Engineer: What surface of the target does this binder cover?

Analyst: The target is a bacterial RNA pyrophosphohydrolase, and the modelled site spans its N-terminal helix, a short helix farther along the chain, and the loops after each. All structures and binding changes here are computed by a structure prediction model, not measured.

Engineer: Here is the target: MNNIEIMKNKLKMRRAVGIILIRDDGLVWTGKRKNGPGVRLDEKNLWQMPQGGIDDGEKPLEAAYRELEEETGTKSAKVLFEHESWFEYELPNELIGKVISGFKGQRQKWFLMKFTGNDSEFNLNKHTPEFDEWMWRDLSTMPNLVVDFKRPLYEKLVKEFTAEIRKNITI

And the starting binder, our first working design: MTEAERRFLKAAFRLADKQPDNGRALAALFQALLQAQKEGPEEYLRMLQRVQADPDFLEEFIEEMERQ

Computed backbone of the complex, before any changes:
């Protein structure tokens, strides 16, 4: 193990939440990220589901509703399922210290939520914009649409949530 | 691991432990080593040796990163 690996192993994981927001037909809400510092993306790999950090003293569910509203503009959601495990990913070495200062990656608590509003509620410019487009998609398509280092995370999300989504389709 | 690398790590962790947010200090040191490694093995060795020869260099580098 070289010095860089030893240094990396001492860095912490950032605590975060992720939200799978489903429509009545089981499609999930996705946003196309604005290009930003620290992540090399091509056009097809800019999509993701809402996610963000947990503030000090904030419970994961509180963070999930806050991040959902900040990134999509809506609070019209009902929690269906909180996964019992945390999902982890690490940043590429090139991005450590540039994207998540002091962190080597994230531990994410994922929630399945049912959208209870109307599409007109989505407002990507209500707060500091994270996304410049949004679209309802089949969850199974997402591993090919996210930035490459998140692909294993999204493959695991597909595996872990597909059955739960099917249980909650209402049309 | 080389003796130069071992001495660097000992100094880096000692300095990082003195920082209120040692995660940022360690991330800055990680990025400095990664950059030196990209420039080549000679630059990597110089980075390791400079920290050992000049204890203020590492502290000054960490302080610069903390100012962001």
């Amino acid at each position: 193990m070289n010095n860089i690996e030893i240094m990396k192993n001492k860095l912490k994981m950032r605590r975060a939440v992720g939200i799978i927001l489903i429509r009545d037909d089981g499609l999930v809400w996705t946003g196309k990220r604005k290009n930003g510092p620290g992540v090399r993306l091509d056009e097809k790999n800019l999509w993701q589901m809402p996610q963000g950090g947990i503030d000090d003293g904030e419970k994961p569910l509180e963070a999930a509703y806050r991040e959902l509203e900040e990134e999509t503009g809506t609070k019209s959601a009902k929690v269906l399922f909180e996964h019992e495990s945390w999902f982890e990913y690490e940043l590429p070495n090139e991005l450590i210290g540039k994207v998540i200062s002091g962190f080597k990656g994230q531990r994410q608590k994922w929630f399945l939520m049912k959208f209870t509003g109307n599409d007109s509620e989505f407002n990507l410019n209500k707060h500091t914009p994270e996304f410049d487009e949004w679209m309802w998609r089949d969850l199974s398509t997402m591993p090919n649409l996210v930035v490459d280092f998140k692909r294993p995370l999204y493959e695991k999300l597909v595996k872990e949530f597909t059955a739960e989504i099917r249980k909650n389709i209402t049309i | 691991m080389t003796e130069a690398e071992r001495r660097f790590l000992k100094a880096a962790f000692r300095l990082a432990d003195k920082q209120p947010d040692n995660g940022r200090a360690l991330a800055a040191l990680f990025q400095a080593l990664l950059q030196a490694q990209k420039e080549g093995p000679e630059e990597y060795l110089r980075m390791l040796q400079r920290v050992q020869a000049d204890p203020d260099f590492l502290e000054e580098f960490i302080e610069e990163m903390e100012r962001q």

Does A27E + F30M + Y44Q reduce binding to the target?

Analyst: Yes, the prediction is that it does. Binder positions 27 and 30 lie in helix 2, and 44 in helix 3. The step adds a charge and removes two aromatic rings, but neither design has a reliable placement on the target, so contacts cannot explain the drop.

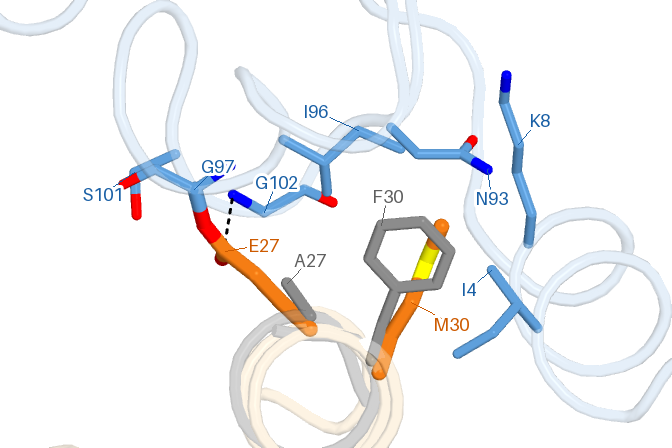
A27E and F30M near target I4, K8, N93 and I96, with old side chains gray, new ones orange and target residues blue. Each close-up shows one of several predicted models, with close polar atoms joined by dashes; some don't hold up in repeat predictions, and the text doesn't count them.

Engineer: Is the binder improved by A12G + L29M?

Analyst: It appears not; predicted binding worsens. Glycine may loosen helix 1, and methionine is more flexible than the leucine it replaces in helix 2. The placement is still uncertain, so neither can be singled out. We stay with the starting design.

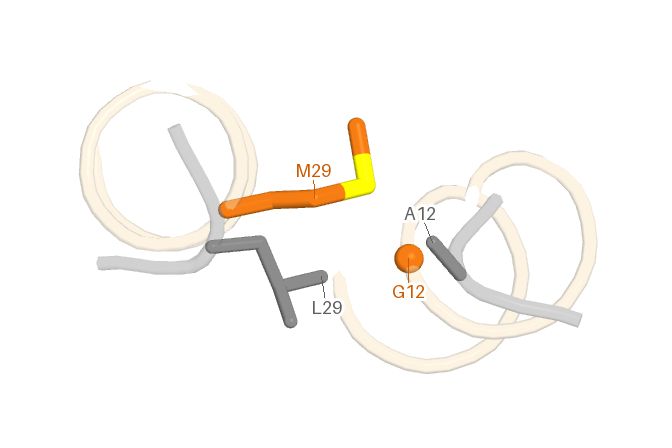
A12G and L29M, with the old binder laid onto the new pose and no target residue close enough to draw.

Engineer: Does Y44F weaken or strengthen binding?

Analyst: It strengthens it in the prediction, and the binder now settles into a definite pose. F44, in helix 3, makes no steady contact with the target. Dropping the hydroxyl while keeping the ring may help the binder's own helices pack together. This becomes the working design.

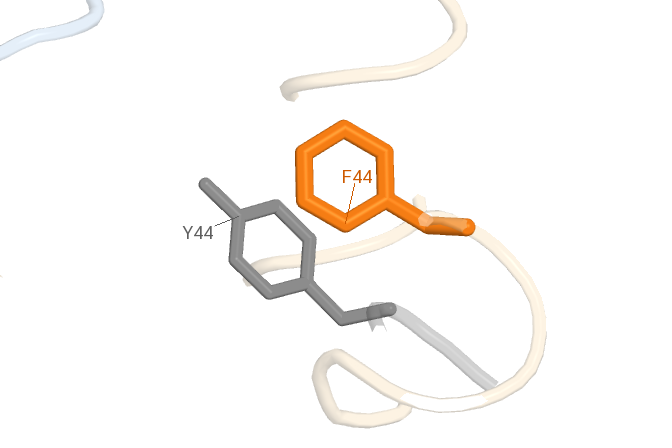
Y44F, with the old binder laid onto the new pose and no target residue close enough to draw.

Engineer: Assuming the L34Y variant were built, would it beat the working design?

Analyst: Probably not; it is predicted to fall short. L34 in helix 2 rests against target I4 and N93, and with tyrosine the pose becomes uncertain. A long, rigid ring with a polar tip may fit poorly where leucine sits.

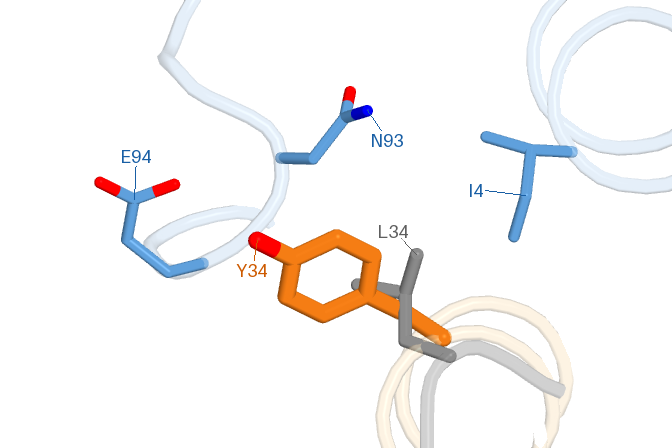
L34Y beside target I4, N93 and E94.

Engineer: Does E66M reduce binding?

Analyst: Yes, modelled binding falls. E66 in helix 4 hydrogen-bonds to target S101. Methionine is a poor substitute in such a bond, and the variant has no dependable pose, which suggests this spot prefers a polar side chain.

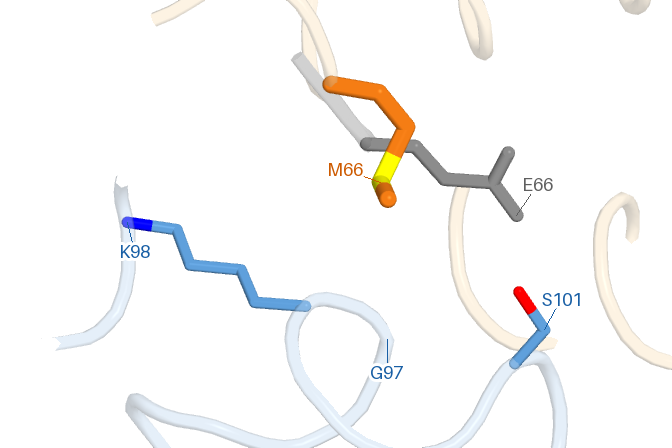
E66M beside target G97, K98 and S101.

Engineer: Is the binder improved by M1Y?

Analyst: It appears not; predicted binding worsens sharply. M1, at the binder's loose N-terminus, leans on target N3, while the tyrosine variant cannot be placed with confidence. That one small contact hardly explains so large a drop.

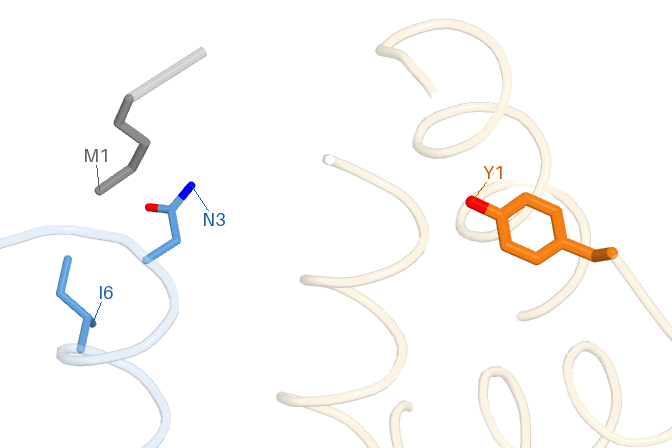
M1Y near target N3 and I6, with the variant laid onto the earlier design's pose.

Engineer: Does E5Q + G23L + Q31Y weaken or strengthen binding?

Analyst: It weakens predicted binding greatly, and the pose is lost. E5 in helix 1 has no steady target contact. In helix 2, G23 grazes target L11 and G102, while Q31 hydrogen-bonds to the backbone of target N93 and I96 and lies against K98. Leucine could crowd the first spot, and tyrosine lacks the amide used at the second, but their effects cannot be separated.

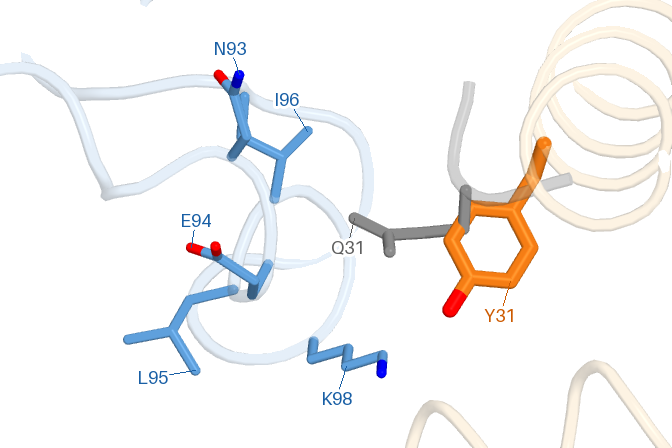
Q31Y near target N93, I96 and K98, with the variant laid onto the earlier design's pose.

Engineer: If F30I + E66L were built, would it outdo the working design?

Analyst: Probably not; it is expected to fall far short, with no clear pose. F30 in helix 2 nestles among target I4, M7, K8, L11, N93 and I96, bridging both parts of the site. Isoleucine is smaller and may leave that space underfilled. Leucine at 66 also gives up the hydrogen bond to target S101, so either could be responsible.

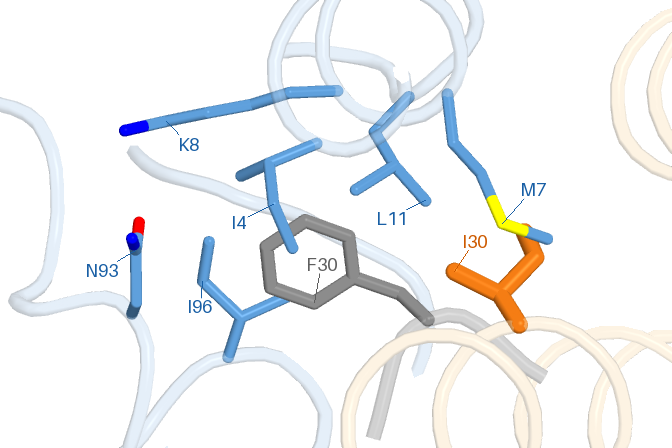
F30I among target I4, M7, K8, L11, N93 and I96, with the variant laid onto the earlier design's pose.

Engineer: Does A12L + D21E reduce binding?

Analyst: No, predicted binding rises by a lot. Neither position 12 in helix 1 nor 21 in the following loop touches the target steadily, before or after. However, binder F13 gains contact with target N3, and A16 with M7 and K10, while M1 leaves N3. The pair may seat helix 1 better against the target's first helix. Both replacements join the working design.

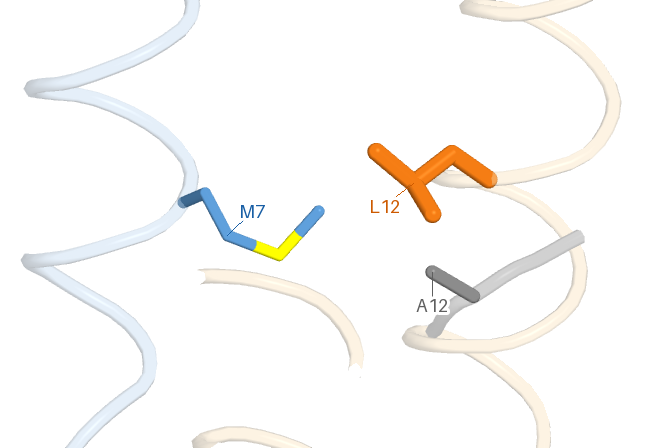
A12L beside target M7.

Engineer: Is the binder improved by G23H?

Analyst: It appears not; modelled binding is much worse. Where glycine only brushed target L11 and G102, histidine presses against K12, G102 and F103, and binder A27 also meets G102. Added contact need not mean a better fit, and the ring may be too bulky beside these target loops.

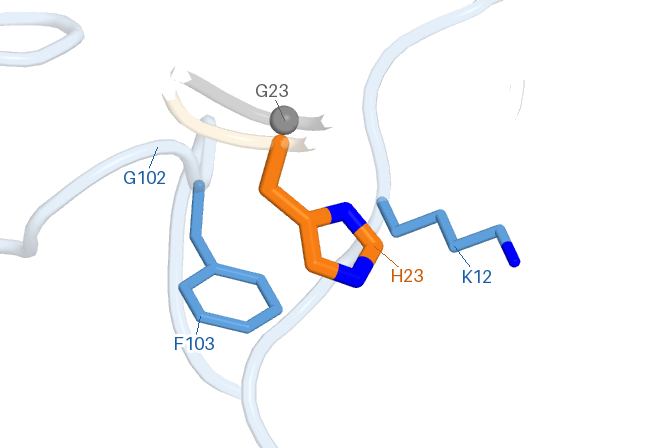
G23H beside target K12, G102 and F103.

Engineer: Does E43P + F57A + E60A weaken or strengthen binding?

Analyst: It strengthens it greatly in the model. Position 43 in helix 3 and positions 57 and 60 in helix 4 have no steady target contact in either design. The only gain is that binder Q31 again lies against target K98, too little to explain the result. Proline can suit the start of a helix and alanine favors helices, so the benefit may come through the binder's fold. All three are carried forward.

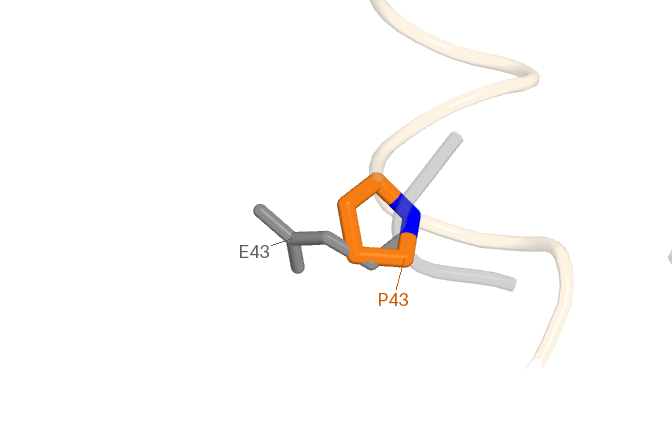
E43P, with no target residue close enough to draw.

Engineer: Assuming L12D + Q31Y were built, would it bind better than the working design?

Analyst: Probably not; the prediction puts it far behind and finds no reliable pose. By now L12 rests on target M7, and aspartate puts a charge against that greasy side chain. Tyrosine again removes the amide that bonds to the backbone of target N93 and I96. Both steps containing Q31Y fare badly, though neither tests it alone.

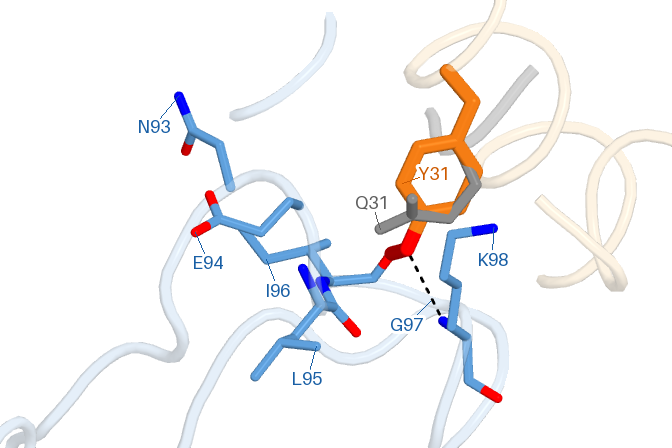
Q31Y beside target N93, I96 and K98.

Engineer: Does G23D + L33M + E66R reduce binding?

Analyst: No, predicted binding holds. D23 touches target G102, perhaps tolerated because it is smaller than histidine. M33 in helix 2 keeps leucine's hydrophobic packing on target N3, I4 and M7. E66 now only skims target G97, K98 and S101, and arginine, also polar, skims the first two. Elsewhere, binder L26 trades target L11 for M7, A27 reaches G102, and Q31 leaves K98. With no net gain, the working design stays.

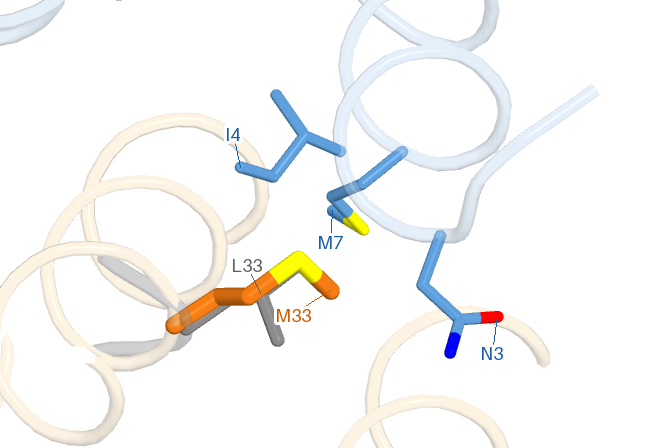
L33M beside target N3, I4 and M7.

Engineer: Is the binder improved by R24H?

Analyst: It appears not; predicted binding is about the same. R24 in helix 2 just reaches target S101 and G102, whereas histidine sits against S101. Binder L26 and L29 gain contact with target M7, while L12 loses M7 and Q31 loses K98. These shifts may cancel, and R24 is kept.

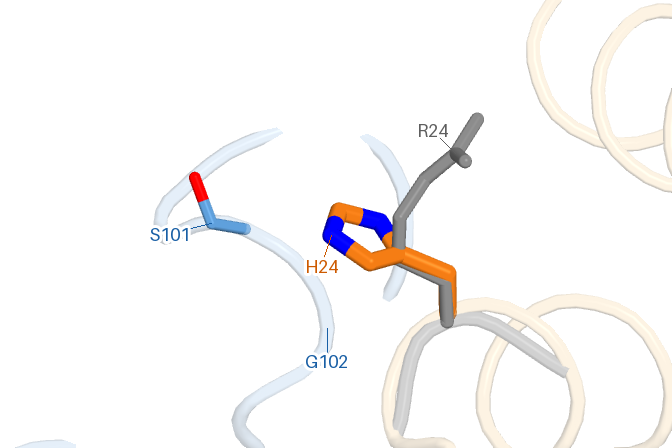
R24H beside target S101 and G102.

Engineer: Does F13W + G23I + L33Y weaken or strengthen binding?

Analyst: It weakens it severely in the prediction, leaving no trustworthy pose. F13 in helix 1 covers target N3, I6, M7 and K10, L33 lies on N3, I4 and M7, and G23 sits close to L11 and G102. Every replacement adds bulk at the interface, so crowding is plausible, though this step cannot say where.

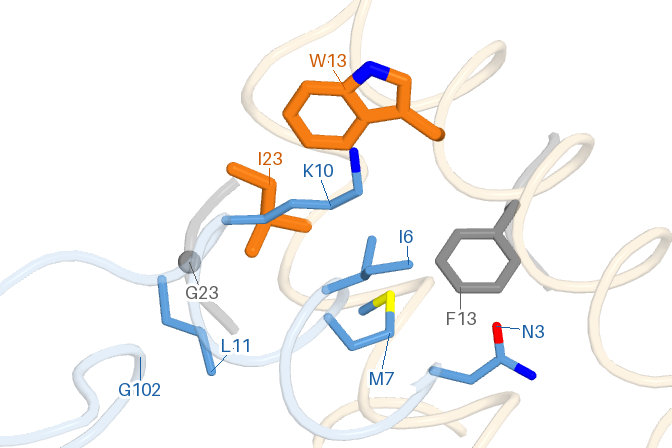
F13W and G23I near target N3, I6, M7, K10, L11 and G102, with the variant laid onto the earlier design's pose.

Engineer: If F13W alone were built, would it beat the working design?

Analyst: Probably not; they are predicted to be even. Tryptophan covers the same target N3, I6, M7 and K10, and binder L29 picks up M7. There seems to be room for the larger ring, so the previous drop more likely involves G23I, L33Y or the combination. F13 stays.

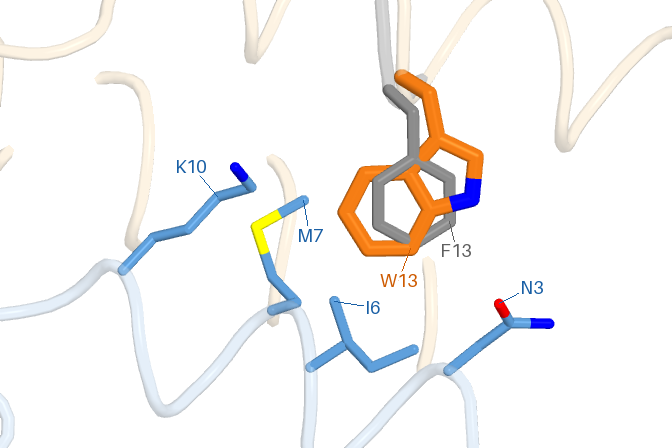
F13W against target N3, I6, M7 and K10.

Engineer: Which design is best overall?

Analyst: The one carrying A12L + D21E + E43P + Y44F + F57A + E60A, which has a confidently modelled interface and is predicted to bind far better than the start. Its sequence is: MTEAERRFLKALFRLADKQPENGRALAALFQALLQAQKEGPEPFLRMLQRVQADPDALEAFIEEMERQ

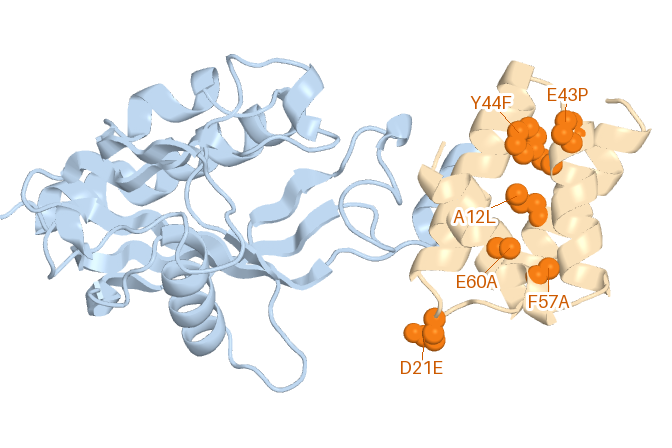
The final complex, with the target pale blue, the binder pale orange and side chains that differ from the start as orange spheres.

Engineer: So what does this target want from a binder?

Analyst: The predictions favor a mostly hydrophobic face laid along the target's first helix. Binder helix 1 supplies L9, L12, A16 and an aromatic ring at 13, either phenylalanine or tryptophan, around target N3, I6, M7 and K10, while D17 forms a salt bridge with K10. Helix 2 centers on F30, flanked by L26, L34 and leucine or possibly methionine at 33, with Q37 touching target I4. On the other side of the site, Q31 offers an amide to the backbone of target N93 and I96, and Q68 makes a backbone hydrogen bond to K98.

The predictions disfavor bulk at binder position 23, tyrosine at 1 or 34, and a nonpolar residue at 66. Replacing F30 or Q31, or putting a charge at 12, also looks risky, though the evidence comes only from combined steps. The favored replacements lie mostly away from the interface, which suggests the target also needs a binder whose fold holds these contacts in place.